# A minibinder for L-threonylcarbamoyladenylate synthase

The starting design was a 91-residue minibinder that rested a strand, its second helix and its C-terminal tail against L-threonylcarbamoyladenylate synthase from a Gemmatimonadota bacterium. All structures and binding effects here are computed estimates, still to be confirmed by experiment.

Target sequence: MRISRSRRCYSTCTGPFEGSKVCKPAVADISVLDLRAGVKHGGELDQVVRHVRIGGLVAHPTETVYGIGGLATAAGIAALRRLKKRPEERPFLVLLPSVDAVPDLVWTEDACELASVFWPGALTLVLADPSGSFPPGVRSATGGVAVRVTSHPVTRMLVERLGVPLTSTSANTPDAPSATTGEEALSVVTSAGFGEEVWVLDAGRLSPSAPSTVVDCTGAFPVVLRAGATPVHRLRCVLPGIHGDR

Starting binder: MENITKEELKKLLEENKEYESKSKTFTDANGDERIYYLVFDKEEKEALAFVFDKDGNLVDSFSMDSDEINYDELEAIVLSHHFFPGVDDLD

On the binder's fourth strand, Asp60 and Phe62 met target Arg246. The helix lay across target Phe221, Val223, Leu225 and His243. In the tail, binder Phe84 nestled among target Pro91, Val126 and Ala146, while the last two residues reached target Leu93, Arg148 and Ser212.

## 1. Glu73Gln/Phe83Val

In the binder's helix, Glu73 touched target Phe221 and His243, and Phe83 leaned on target Thr142, hydrogen-bonding to it through the backbone. The variant underperformed the starting design in silico and was dropped. The His243 contact and the hydrogen bond disappeared, and binder Phe84 lost part of its pocket. Branched valine may have distorted the helix end, though neither mutation was tested alone.

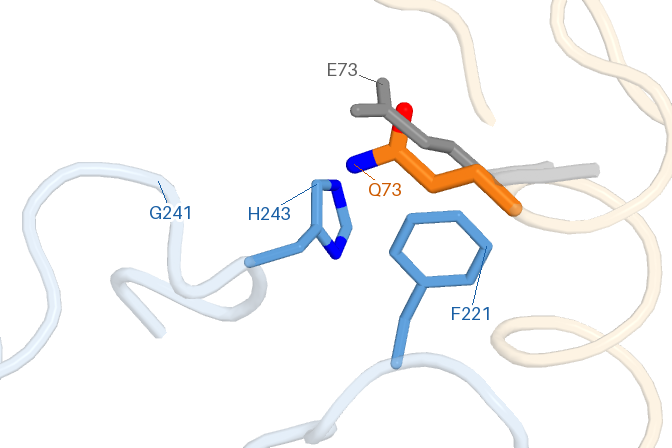
Glu73Gln near target Phe221 and His243, with the old side chain gray, the new one orange and target residues blue. Only one of the repeated predictions is pictured each time, with dashes for its possible hydrogen bonds; a bond that most other predictions lack is treated as absent in the text.

## 2. His81Trp/Asp88Glu

Binder His81, in the helix, lay against target Leu225 and Arg246, while Asp88 in the tail grazed target Arg226. This pair was expected to reduce affinity. Yet Trp81 added contacts, including target Val223 and the Val224 backbone, and Glu88 formed a salt bridge with target Arg90. These gains leave the result unexplained.

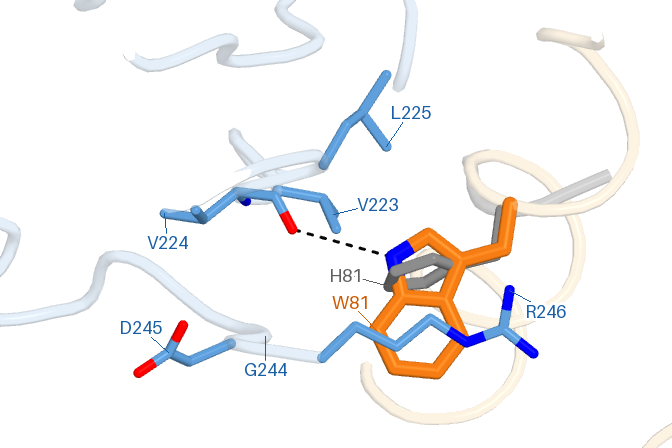
His81Trp beside target Val223, Val224, Leu225 and Arg246.

## 3. Glu73Asp

This mutation shortened the binder side chain resting on target Phe221 and His243. By the model, the variant was less likely to bind than the starting design. Asp73 only brushed target Gly244 and Arg246. With the charge unchanged, lost reach was the probable cause.

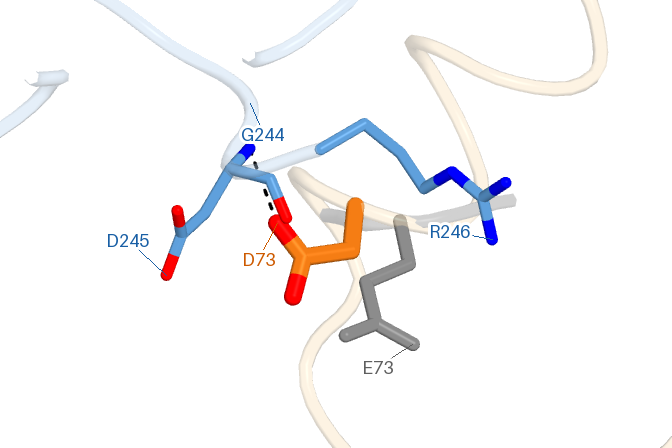
Glu73Asp near target Gly244 and Arg246, with the old binder laid onto the new pose.

## 4. His81Lys

Lysine replaced the binder ring lying against target Leu225 and Arg246. A large reduction in affinity was expected, and no reliable pose emerged. A flexible, positively charged chain plausibly made a poor substitute for a flat ring beside arginine.

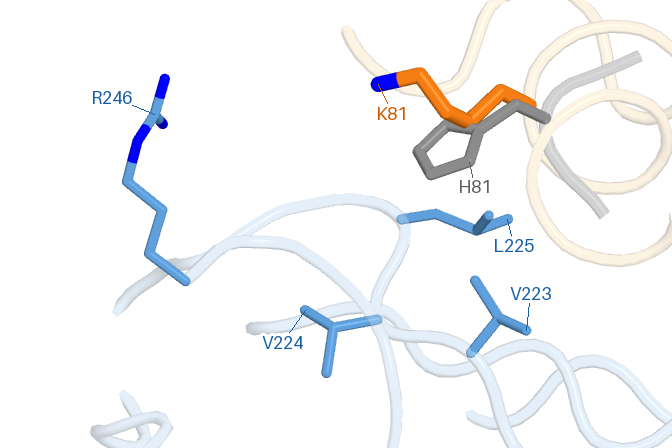
His81Lys with target Val223, Leu225 and Arg246.

## 5. Asn30Ser/His81Tyr

Binder Asn30, in a loop, skimmed target Glu89, while His81 contacted target Leu225 and Arg246. Predicted affinity was about unchanged, so the starting design stayed. Ser30 had no lasting contact, but Tyr81 kept both partners and added target Val223, suggesting that another uncharged single ring fitted here.

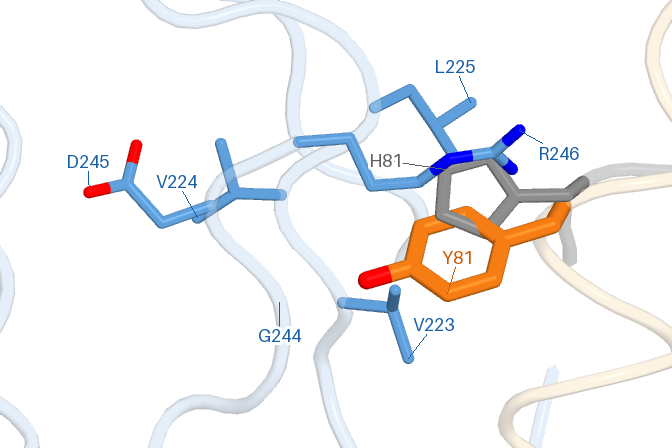
His81Tyr with target Val223, Leu225 and Arg246.

## 6. Ile35Thr

Ile35, on the binder's second strand, had no stable contact with the target. The variant performed much like the starting design in silico and was not kept. Thr35 also stayed off the interface, which probably explained the indifference, despite some shifted contacts at binder Asp91.

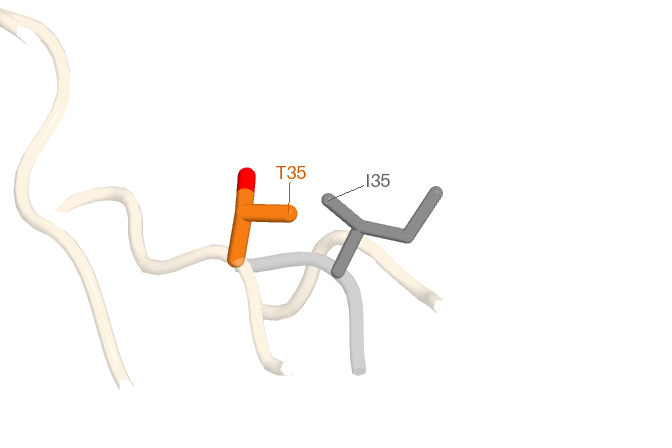
Ile35Thr, with no target residue close enough to draw.

## 7. His81Asp/Val87Trp

Binder His81 touched target Leu225 and Arg246; Val87, in the tail, sat on target Val214, Leu225 and Arg226, bonding its backbone to the last. The model made this variant far less likely to bind and could not place it confidently. Losing the ring, crowding valine's site, or both could have been responsible.

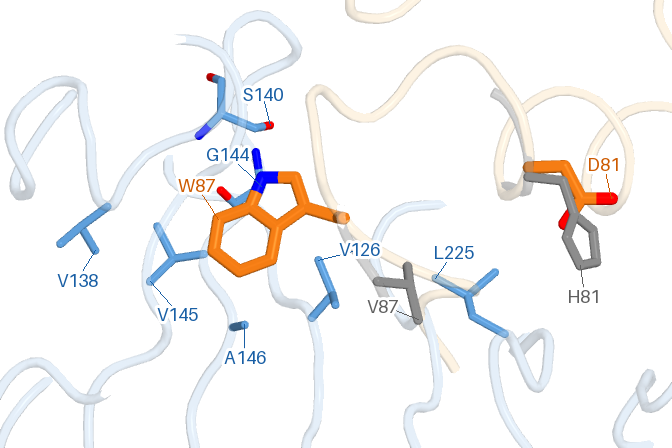
Val87Trp and His81Asp laid onto the earlier pose, near target Val126, Ala146 and Leu225.

## 8. Glu73Gln/Asp91Ile

Binder Glu73 rested on target Phe221 and His243. The binder's terminal Asp91 touched target Ser170 and hydrogen-bonded to Ser168, with its backbone held by target Arg148 and Ser212. The pair was expected to enhance affinity, and this became the best design so far.

Ile91 kept those backbone bonds, added one to target Thor64 and settled against target Val65, Leu93 and Leu95. Gln73 retained Phe221 and bonded to the backbone of target Gly241. Filling a hydrophobic pocket with isoleucine was a plausible reason, although the two contributions were not separated.

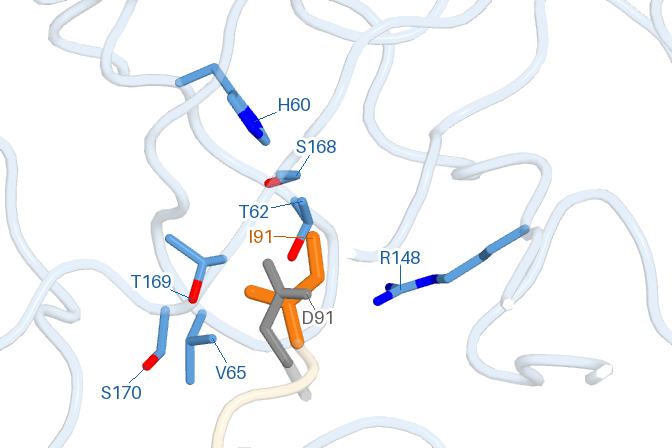
Asp91Ile among target Val65, Arg148, Ser168 and Ser170.

## 9. Asn70Tyr/Ser80Tyr

Binder Asn70, just before the helix, grazed target Phe221, while Ser80 touched target Val223 and hydrogen-bonded to Asp216. In silico, the variant fell far below the best design so far, with no dependable pose. Tyrosine may have been too large for serine's close polar contact, though Tyr70 could also have contributed.

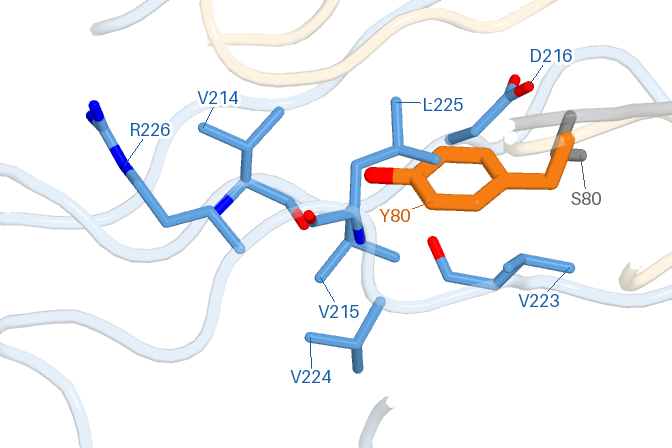
Ser80Tyr laid onto the earlier pose, beside target Asp216 and Val223.

## 10. Asp60Tyr/Met64Leu

On the binder's fourth strand, Asp60 formed a salt bridge with target Arg246 and Met64 touched target His243. These mutations were expected to reduce affinity sharply. The pose was uncertain, but removing the arginine's charge partner was a reasonable suspect.

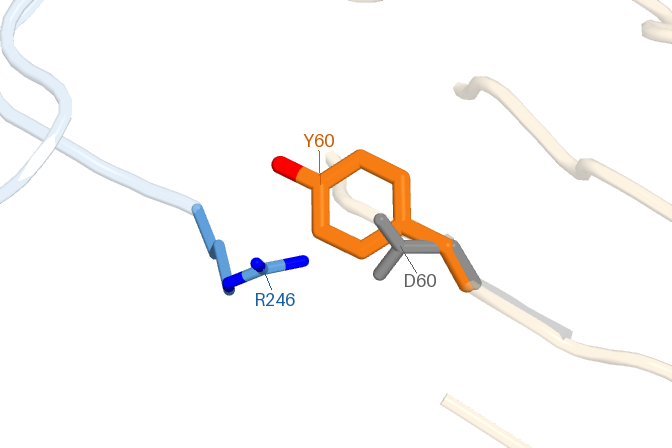
Asp60Tyr laid onto the earlier pose, facing target Arg246.

## 11. Asn30Tyr

Binder Asn30 scarcely reached target Glu89. Its replacement outperformed the best design so far in silico and was carried forward. Tyr30 lay against Glu89, suggesting that the longer aromatic side chain closed a gap between the two loops.

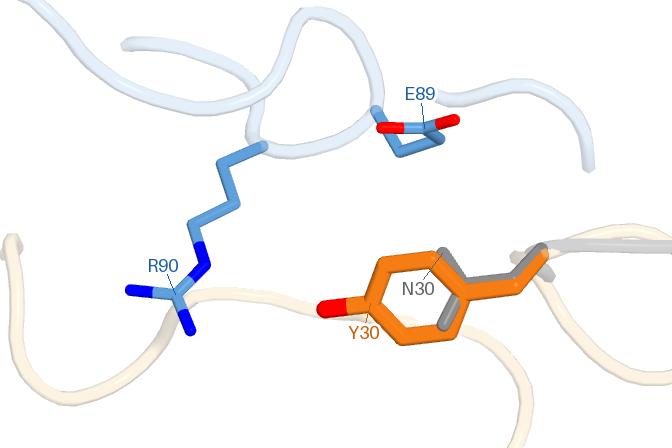
Asn30Tyr beside target Glu89 and Arg90.

## 12. Phe84Met/Asp89Tyr

Binder Phe84 occupied the pocket of target Pro91, Val126 and Ala146, while Asp89 formed salt bridges with target Arg86 and Arg90. Binding became much less likely, by the model, and no trustworthy pose was found. The tail had given up both an aromatic anchor and a complementary charge, and either loss might have sufficed.

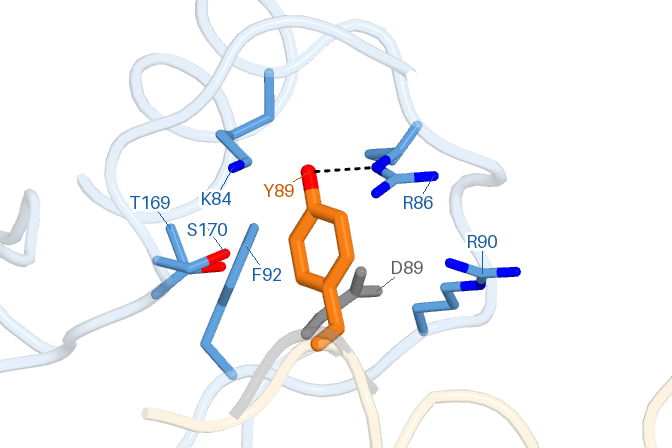
Asp89Tyr among target Lys84, Arg86 and Arg90.

## 13. Ala76Trp/Phe84Leu

Ala76 on the binder's helix sat against target Phe221, and Phe84 filled its pocket around target Val126. The variant underperformed badly in silico and lacked a convincing pose. Tryptophan may have pushed the helix away, or leucine may have filled the pocket poorly.

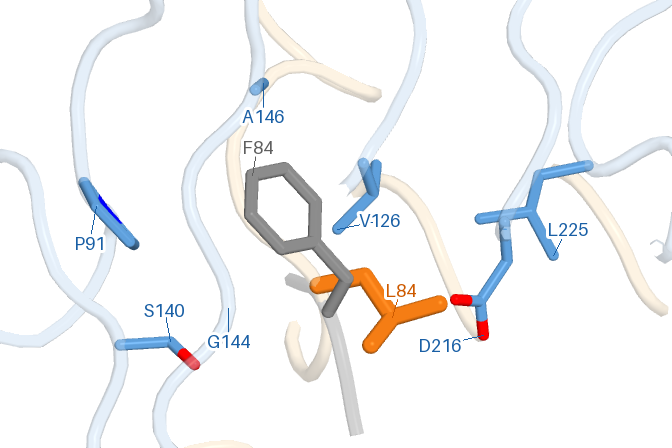
Phe84Leu among target Pro91, Val126 and Ala146.

## 14. Pro85Ala

Pro85 in the binder's tail touched target Arg90 and Pro91. This single mutation was expected to reduce affinity greatly. Ala85 kept only Arg90, and binder Phe62 lost target Arg246. Such modest contact changes suggested that proline mattered mainly by restraining the tail's backbone.

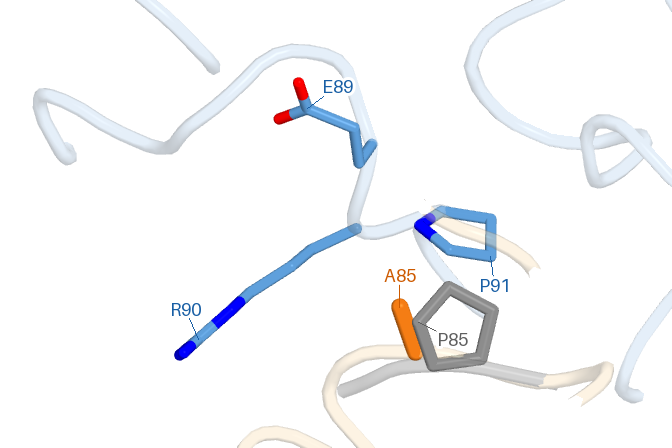
Pro85Ala near target Arg90 and Pro91.

## 15. Asn70Gly/Leu90Tyr

Binder Asn70 brushed target Phe221, while Leu90 lay on target Leu93 and Val214 with its backbone bonded to target Arg226. The model rated this variant more likely to bind, making it the best design so far.

Tyr90 preserved leucine's contacts, added target Thr124 and Ala146, and hydrogen-bonded to the backbone of target Pro91. A ring with a polar tip appeared to suit this pocket. Gly70 made no persistent contact, but neighboring Ile69 now reached target His243, so a more flexible loop may also have helped.

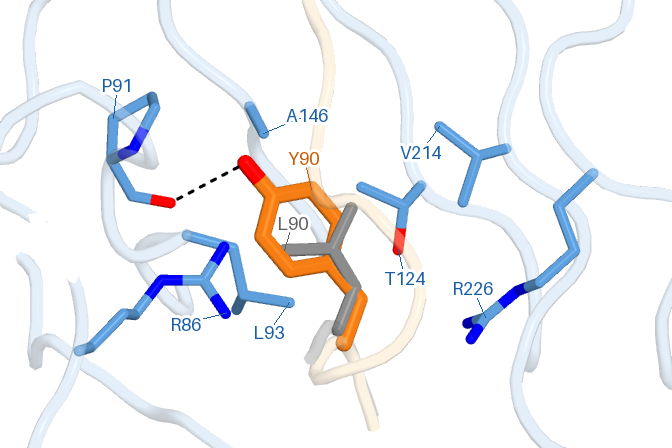
Leu90Tyr among target Pro91, Leu93, Thr124 and Val214.

## 16. Tyr30Asn/Phe83Arg

Binder Tyr30 touched target Glu89 and by now hydrogen-bonded to Arg90, while Phe83 met target Thr142. Expected affinity hardly moved, and the variant was set aside. Asn30 only grazed Glu89, whereas Arg83 preserved both the packing and the backbone bond to Thr142. Position 83 therefore seemed not to need a ring, and arginine may have offset the loss of Tyr30.

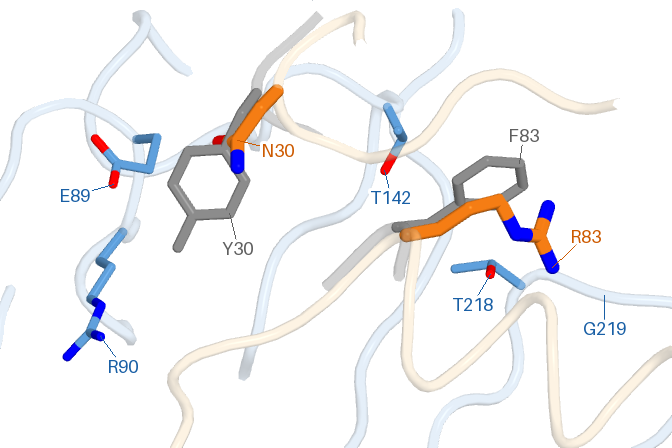
Phe83Arg and Tyr30Asn with target Glu89, Arg90 and Thr142.

## 17. Asp60Tyr/His81Trp

Both binder residues engaged target Arg246, Asp60 through a salt bridge and His81 by packing that extended to target Leu225. In silico, the pair underperformed by a wide margin. Tyr60 found no steady partner, Trp81 kept only Leu225, and binder Phe62 also lost Arg246. Dismantling the cluster around that arginine was the likely cause.

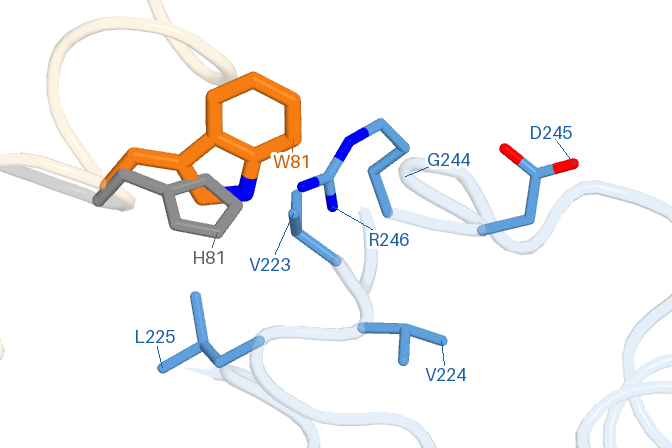
His81Trp near target Leu225 and Arg246.

## 18. Tyr30Asn/Pro85Gly

Binder Tyr30 engaged target Glu89 and Arg90, which Pro85 now touched only lightly. By the model, this variant was far less likely to bind. Asn30 merely skimmed Arg90, Gly85 brushed target Leu225, and binder Asp72 and Gln73 lost target Phe221. A loosened tail would fit the earlier alanine result, though losing Tyr30 may have added to the cost.

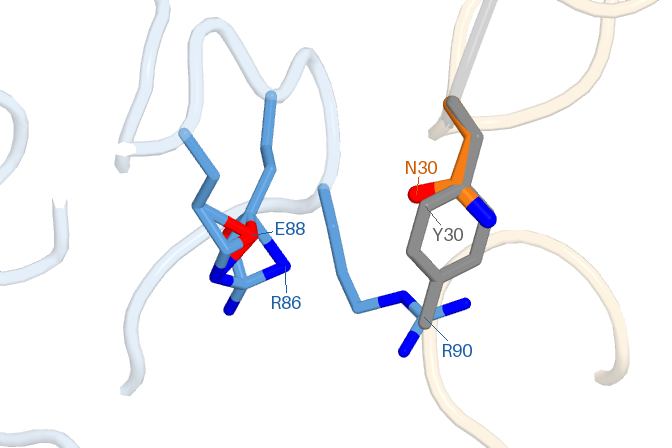
Tyr30Asn near target Arg86 and Arg90, with the old binder laid onto the new pose.

## The final design

Variant 15 was the best overall, carrying Asn30Tyr/Asn70Gly/Glu73Gln/Leu90Tyr/Asp91Ile. It far outperformed the starting design in silico, with a confidently predicted interface.

Final binder: MENITKEELKKLLEENKEYESKSKTFTDAYGDERIYYLVFDKEEKEALAFVFDKDGNLVDSFSMDSDEIGYDQLEAIVLSHHFFPGVDDYI

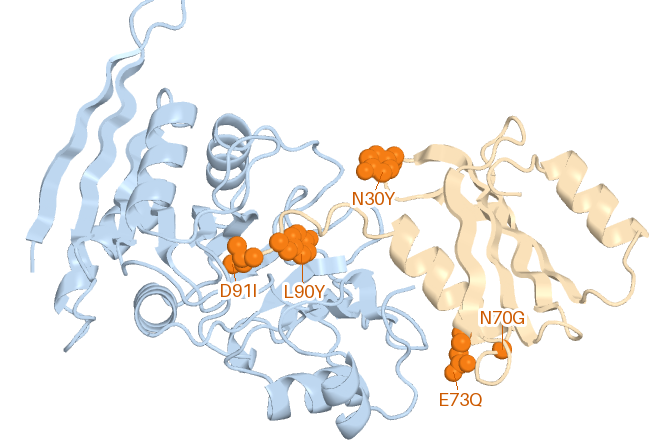
The final complex, with the target pale blue, the binder pale orange and side chains that differ from the start as orange spheres.

## What this target wants from a binder

The predictions favored a tail anchored by binder Phe84, Val87, Tyr90 and Ile91 on hydrophobic target surfaces, with Pro85 apparently setting its shape and acidic Asp89 facing target Lys84 and Arg86. Tyr90 and Ile91 each arrived with a second mutation; only binder Tyr30, beside target Glu89 and Arg90, was isolated as a gain.

Along the binder's helix, the predictions favored glutamate or glutamine at 73, small residues at 76 and 80, and histidine or tyrosine at 81, with Asp60 on the strand pairing with target Arg246. They argued against lysine at 81, aspartate at 73 and replacing Pro85. On the less certain evidence of paired mutations, they also discouraged bulk at 76, 80 or 87, tryptophan at 81, and giving up binder Asp60, Phe84 or Asp89.